Edits to a nanobody against a type II restriction endonuclease

A site built from helices and loops poses a mixed chemical problem. A binder must cover exposed hydrocarbon while satisfying the backbone amides and charged side chains around it, all of which otherwise bond to water. Here the target is a type II restriction endonuclease from Bacillaceae, and the binder is a 121-residue nanobody. Every structure and binding outcome below is a computed prediction, with no affinity measurement behind it.

Target sequence: MEEEIEYAVSQFDDFPATADMAEIARQIHHEVYKRKPFTPDLIILEWVKTEYSTFKALERHLYQEYLTEPFGEVEFLVEVSNTILNRRKSRAGKSLEHHVDYLFSSFNLPFSHPGRSEGNKKPDFLLPSNAAYADMSYPASDLIFLGSKTTCKDRWRQILNEANRIERKHLLTLQQGISPNQLNEMEDEKVTLVVPKPYHTLYPEQYRDRLWTVEKFIQFAVEKYKY

Starting nanobody: QVQLVESGGGLVQAGGSLRLSCAASGYTENIPLMGWFRQAPGKEREGVAAMPTDDNVVLYADSVKGRFTISRDKGKNTVYLQMDSLKPEDTATYYCAAFRKKGPRLRFKQWGQGTQVTVSS

Structure prediction before any mutation:
Amino acid sequence: MEEEIEYAVSQFDDFPATADMAEIARQIHHEVYKRKPFTPDLIILEWVKTEYSTFKALERHLYQEYLTEPFGEVEFLVEVSNTILNRRKSRAGKSLEHHVDYLFSSFNLPFSHPGRSEGNKKPDFLLPSNAAYADMSYPASDLIFLGSKTTCKDRWRQILNEANRIERKHLLTLQQGISPNQLNEMEDEKVTLVVPKPYHTLYPEQYRDRLWTVEKFIQFAVEKYKY
Amino acid sequence: QVQLVESGGGLVQAGGSLRLSCAASGYTENIPLMGWFRQAPGKEREGVAAMPTDDNVVLYADSVKGRFTISRDKGKNTVYLQMDSLKPEDTATYYCAAFRKKGPRLRFKQWGQGTQVTVSS
């Protein structure tokens, strides 16, 4: 793995777009793990992990000059650090949704990414499409909302005002554990969490039966749009 | 024109095994996903297993996890379903499905004729 990452990053003179970075990471993972089967839950974690490692290696490659020379001024160090931190923040929010887009395409799911709903709001994913959501003759029970948040803490409520035609909303998160109070609030607001299977044991035991796996979500969507 | 031909169905006792095969023939270019569905009498058709060509990702229904294994022969556009530890509840007509992409937007399915699997208690 490390050798494939180092070879790939040596080919770049700048940071690629977030979608391209995600694709590079998936290609590296595929080259290393040819013919090994993964569940959707495992592979999305693997892709996120590989992308993080690839991005860090690219950072080291592109910033090598700054790492090998003394900072002569405190303000210069602050400026470079802020640039690095801002890039990390802006790109971290995109990783999961790029991998989900690819995964949904791999299973031939119909979807819009980004979605478009009332008031020009942009849910991460609407299934089967923005056109179906806008068509009031299309049954609302056949629409699916999926939000994606790497960590959801108190920001999960943002999805409640997106896509009002859809009563029960799904939220994919990589959050490792959520308090019982927040889990009860999510259920009261008709939010179903989609959590990769390996993280289910990090949630309170009595709430685990409410959790969907990524695999279950995909199966649900495949069955609904089996045409 | 893609034709899907299922084989390997039959009658088996509970706890037994069967291996289903589905061969795609005709215009088989650009089949990114193949899978298995089943329909028991009086019930809706449900997904059993699916496998994309390129990503080593496999999808199983909860009811068959650990008992069924989907696999694919890339060279022959053939998908298999190894069914172990069969239960009477697995009794159904099993359908092969191919999900094809034609252009950037067009997605469609092709279905086989089905093969009957009957599991006696």

Residues are numbered sequentially along each chain, without an antibody numbering scheme. Each design is made from, and compared with, the best so far, called the working design. Initially this is the starting nanobody.

Design 1. With N56F and V57W together in CDR2, the nanobody is predicted to bind far more weakly. Its Asn56 originally hydrogen-bonds to the backbone of target Tyr33, Lys36 and Phe38, while its Val57 nestles against target Pro40, Ile43, Leu103 and Phe107. The variant cannot be placed reliably on the target. Phenylalanine has no polar side-chain group and tryptophan may crowd the hydrophobic pocket, but the two effects cannot be separated.

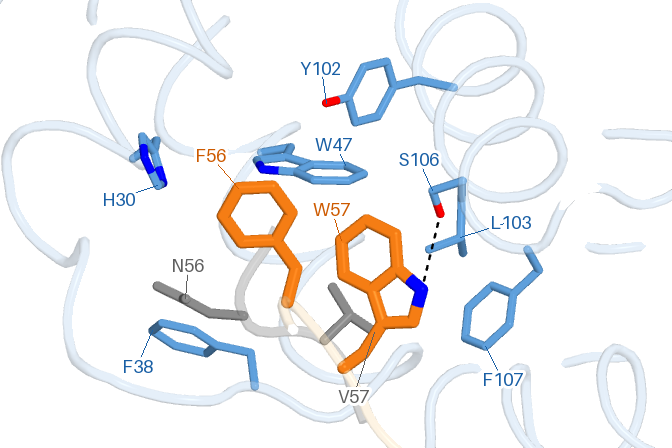
V57W and N56F near target Phe38, Trp47, Leu103 and Phe107, with old side chains in gray, new ones in orange and target residues in blue. Dashes in these pictures mark polar contacts in a single prediction; the text goes by what most predictions agree on, which may be fewer bonds.

Design 2. L59Y scores far below the working design. Leu59, in CDR2, lies against target Phe107 and the helix bearing Glu215, Ile218 and Gln219. With tyrosine, no dependable binding arrangement emerges. A space that suits a branched aliphatic side chain may not accommodate a longer, rigid ring with a hydroxyl.

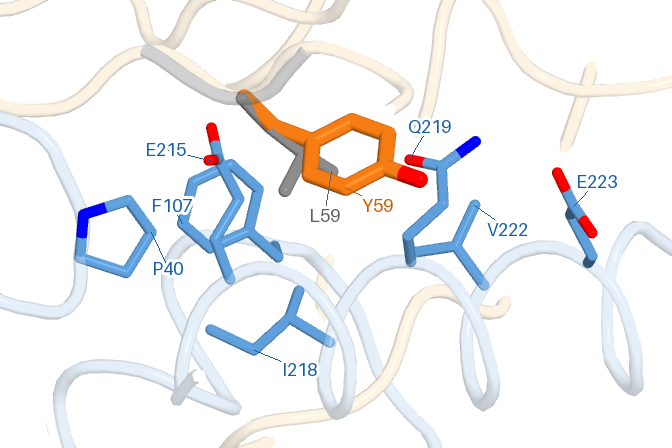
L59Y laid onto the earlier pose, beside target Phe107, Glu215, Ile218 and Gln219.

Design 3. V57T is expected to hurt binding severely. Threonine has nearly the shape of valine, yet the position of this variant on the target is uncertain. The edit would put a hydroxyl where a methyl meets target Pro40, Ile43, Leu103 and Phe107. The likely cost is removing a polar group from water without giving it a partner.

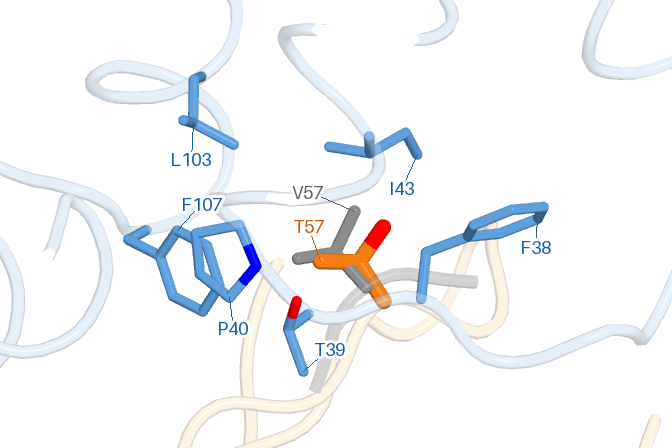
V57T superimposed on the earlier pose, among target Pro40, Ile43, Leu103 and Phe107.

Design 4. The pair N56T and L59N is predicted to bind much more weakly. Again there is no trustworthy complex to inspect. Threonine may be too short to reach the target backbone that Asn56 bonds to, and asparagine would bring a polar amide to the hydrophobic surface of target Phe107 and Ile218. Either edit could be responsible.

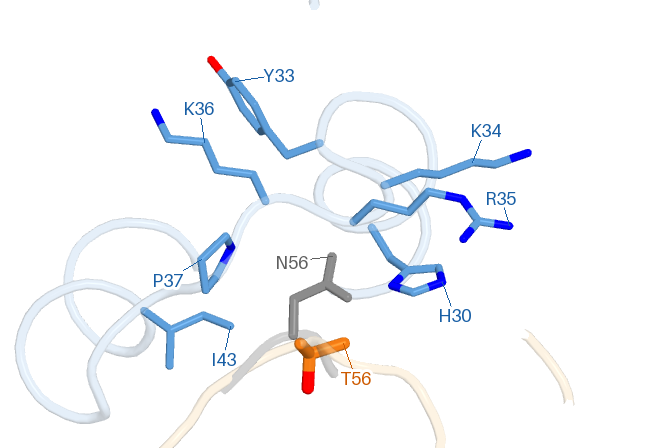
N56T laid onto the earlier pose, near target Tyr33, Lys34, Arg35 and Lys36.

Design 5. F108S, in CDR3, scores above the starting nanobody and becomes the working design. Neither the phenylalanine nor the serine makes a persistent contact with the target. Elsewhere, binder Phe37 comes to rest on target Lys226, binder Glu44 forms a salt bridge with that lysine, and binder Ala50 meets target Phe107. The benefit is presumably indirect, perhaps because losing the ring lets CDR3 and the nearby framework settle differently.

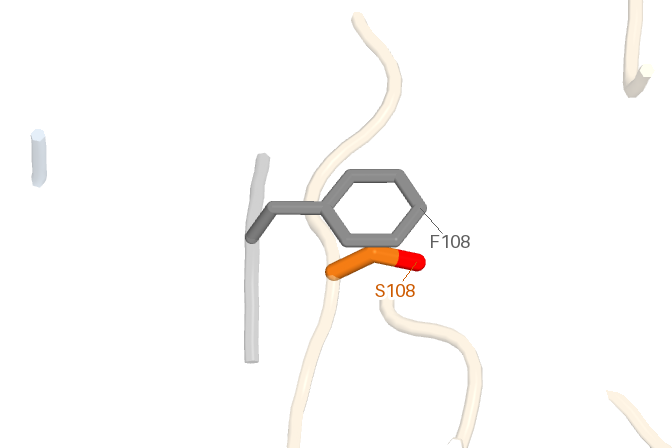
F108S, with no target residue close enough to be drawn.

Design 6. V58F is expected to hurt binding. Like the valine, the new CDR2 phenylalanine leans on target Pro37 and keeps a main-chain hydrogen bond with target Phe38, so its bulk finds no new partner. Binder Leu59 gains contact with target Gln219, but binder Val57 loses touch with target Leu103. The ring may slightly unseat its neighbor from the pocket.

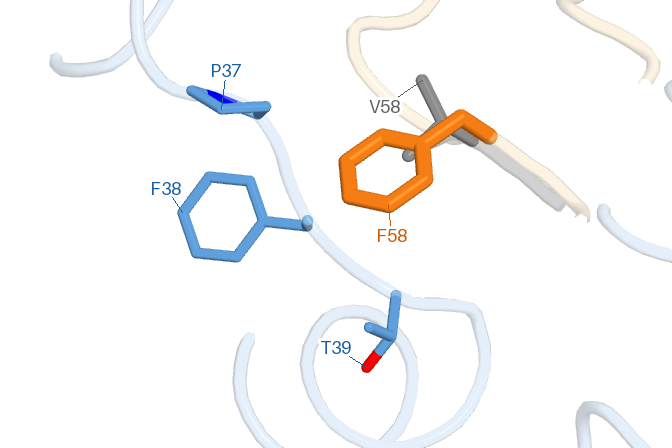
V58F beside target Pro37, Phe38 and Thr39.

Design 7. Combining N56R with L59Y gives a design that scores far below the working design. Binder Asn56 has been bonding to the backbone of target Tyr33, Lys34, Lys36 and Phe38, and binder Leu59 touching target Phe107, Glu215 and Ile218. No convincing placement survives the change. Arginine might be repelled by this basic loop, but L59Y was already very damaging alone, so the arginine's effect remains unknown.

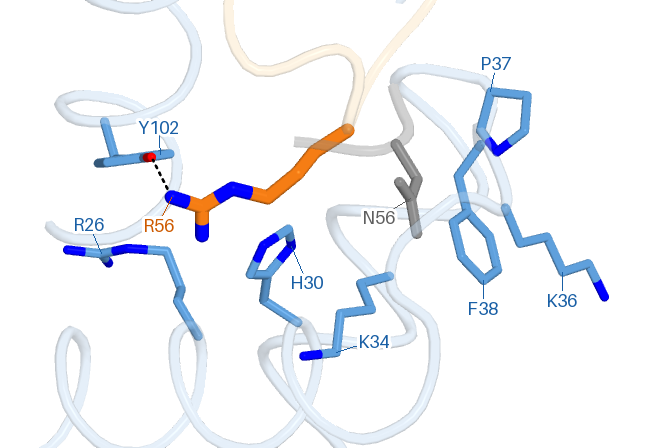
N56R near target His30, Lys34, Lys36 and Phe38.

Design 8. With R105H and K109E in CDR3, the nanobody is predicted to bind more weakly. Position 105 is peripheral: arginine grazes target Phe111, and histidine grazes target Ser129. Binder Lys109 lies along target Lys226 and bonds to the backbone of Tyr225 and Lys226, whereas glutamate turns to target Tyr227. The salt bridge from binder Glu44 to target Lys226 disappears, as does the contact of binder Phe37 with target Val222. These losses may outweigh new contacts with target Gln219, though neither edit is isolated.

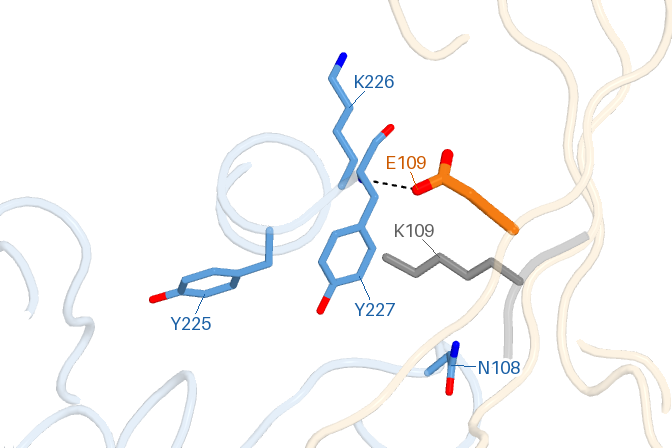
K109E beside target Asn108, Tyr225, Lys226 and Tyr227.

Design 9. L33A and R107P together are expected to hurt binding greatly. Leu33, in CDR1, rests on target Phe107, while Arg107, in CDR3, hydrogen-bonds to target Asn108 and the backbone of Leu109. The variant has no well-defined position on the target. Proline cannot donate those bonds and may bend the loop, while alanine offers less hydrophobic surface; this design cannot apportion the loss.

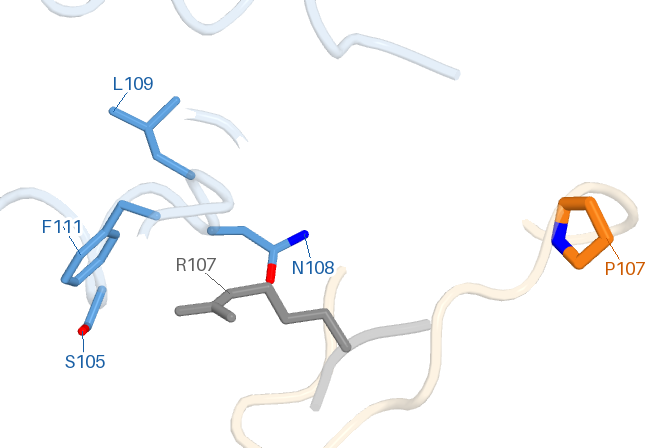
R107P laid onto the earlier pose, near target Ser105, Asn108, Leu109 and Phe111.

Design 10. P52A is predicted to bind much more tightly, and it joins F108S in the working design. The CDR2 alanine touches target Ser106 and Phe107, just as proline did. Around it, binder Leu33, Phe37 and Ala50 gain contact with target Tyr227, while Phe37 leaves target Val222 and Lys226 and the Glu44 salt bridge is lost. Removing the proline ring may relax CDR2 into a closer fit, although the local contacts do not explain so large a gain.

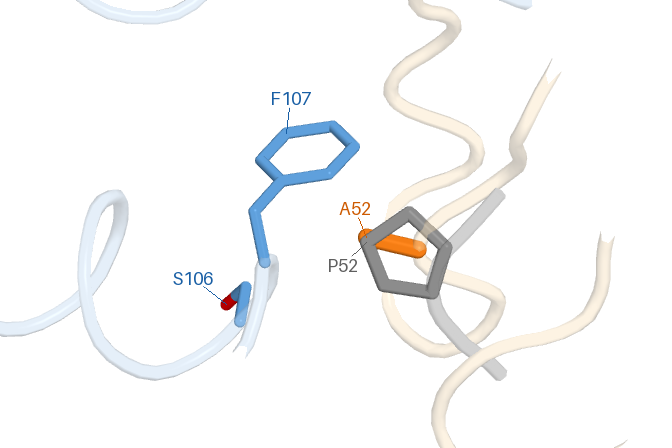
P52A against target Ser106 and Phe107.

Design 11. K109T scores below the working design. The binder's lysine now bonds to the backbone of target Tyr227; threonine bonds to that of Lys226 instead, and the nanobody shifts. Binder Leu33, Phe37 and Ala50 all leave target Tyr227. In exchange, binder Pro32 reaches target Asn108, and binder Phe37 and Arg45 engage target Lys226. With the rest of the sequence unchanged, this exchange appears unfavorable.

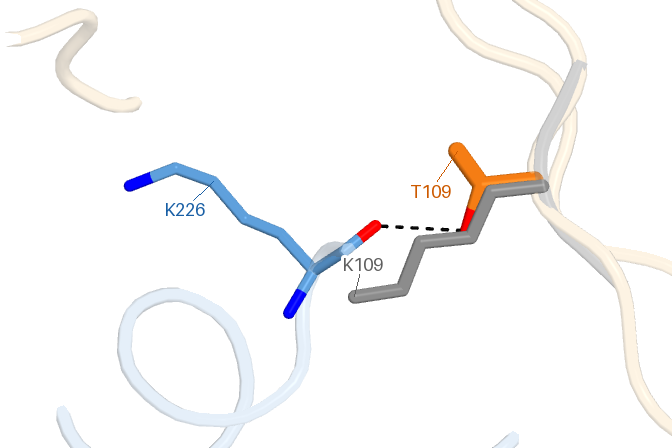
K109T beside target Lys226, with the old binder laid onto the new pose.

Design 12. L33A alone leaves predicted binding about the same, and the working design stands. Alanine keeps the contact with target Phe107 but does not reach Tyr227. The nanobody moves: its Phe37, Ala50 and Phe99 also leave target Tyr227, while its Pro32 meets target Ser106 and Asn108 and its Phe37 meets target Lys226. Gains and losses seem to balance. This tolerance points to R107P as the likelier cause of the loss in design 9, although that design lacked P52A.

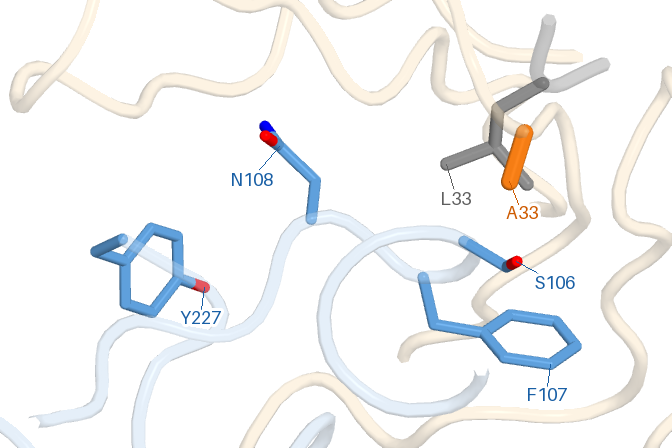
L33A near target Ser106, Phe107, Asn108 and Tyr227.

Design 13. The CDR2 pair D54L and N56E is predicted to bind far more weakly. Leu54 preserves the main-chain bond to target His30. Glu56 keeps its main-chain bond to target Phe38 and lies against target Arg35, but lacks the asparagine's hydrogen bond to the backbone of target Lys34. Binder Leu33, Phe37 and Ala50 lose target Tyr227, while binder Arg105 gains a salt bridge to target Asp101. A carboxylate cannot donate a hydrogen bond as an amide can, which may matter here, but the leucine could also contribute.

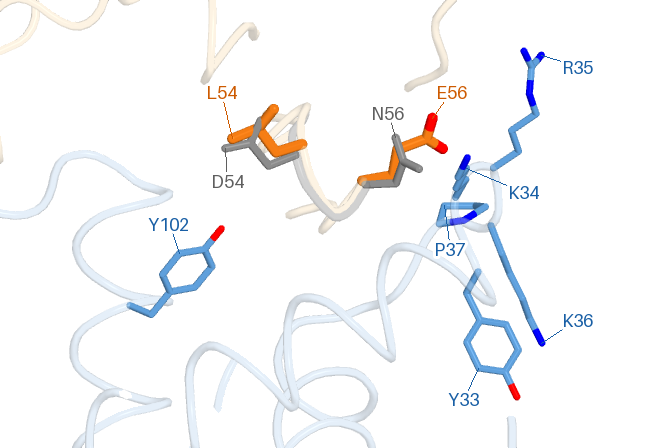
N56E and D54L near target Tyr33, Lys34, Arg35 and Tyr102.

Design 14. L33A and K109T together score above the working design, and both are carried forward. Binder Ala33 stays on target Phe107, and binder Thr109 bonds to the backbone of target Lys226. Binder Phe37, Ala50 and Phe99 give up target Tyr227, while binder Pro32 gains target Asn108 and binder Phe37 and Arg45 gain target Lys226. Since one edit alone is neutral and the other unfavorable, the benefit belongs to the pair. Alanine may make room for the arrangement that threonine favors, but the contacts resemble those of the single edits and do not settle the question.

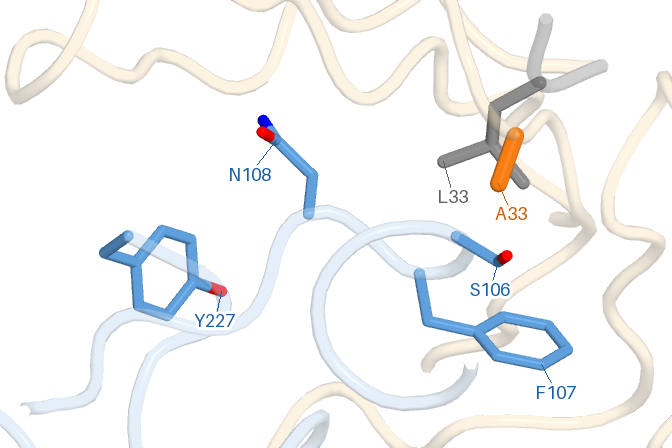
L33A in the paired design, near target Ser106, Phe107, Asn108 and Tyr227.

The best design overall is design 14, which carries L33A, P52A, F108S and K109T. It is predicted to bind far more tightly than the starting nanobody, with a confidently modelled interface.

Final nanobody: QVQLVESGGGLVQAGGSLRLSCAASGYTENIPAMGWFRQAPGKEREGVAAMATDDNVVLYADSVKGRFTISRDKGKNTVYLQMDSLKPEDTATYYCAAFRKKGPRLRSTQWGQGTQVTVSS

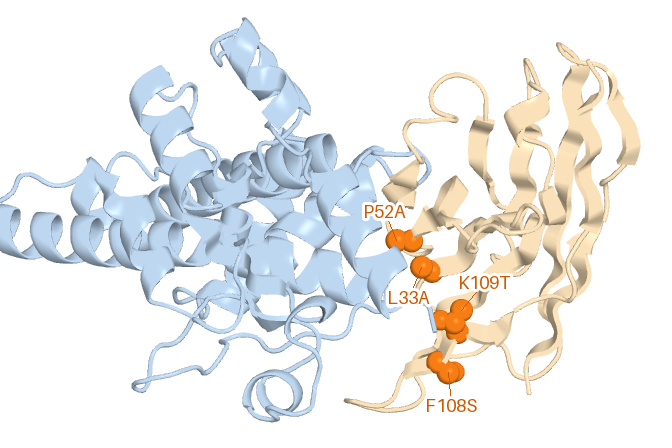
The whole final complex, with the target in pale blue, the binder in pale orange and side chains that differ from the start as orange spheres.

For this target, the predictions favor an interface anchored by CDR2. Binder position 57 suits a small, nonpolar side chain, valine, against target Pro40, Ile43, Leu103 and Phe107. Position 59 suits leucine between target Phe107 and Ile218. Alanine is preferred to proline at 52, and valine to phenylalanine at 58. Asparagine at 56 supplies hydrogen bonds to the backbone of the target's basic loop and appears worth keeping, though it is never replaced alone. The same caution applies to binder Arg107, which bonds to the backbone of target Asn108 and Leu109.

At the margins, the predictions favor smaller side chains: serine at binder position 108, and alanine at 33 paired with threonine at 109, alongside framework contacts with target Lys226. They argue against a hydroxyl at 57, aromatic bulk across 57 to 59, threonine at 109 without its partner and, more tentatively, proline at 107.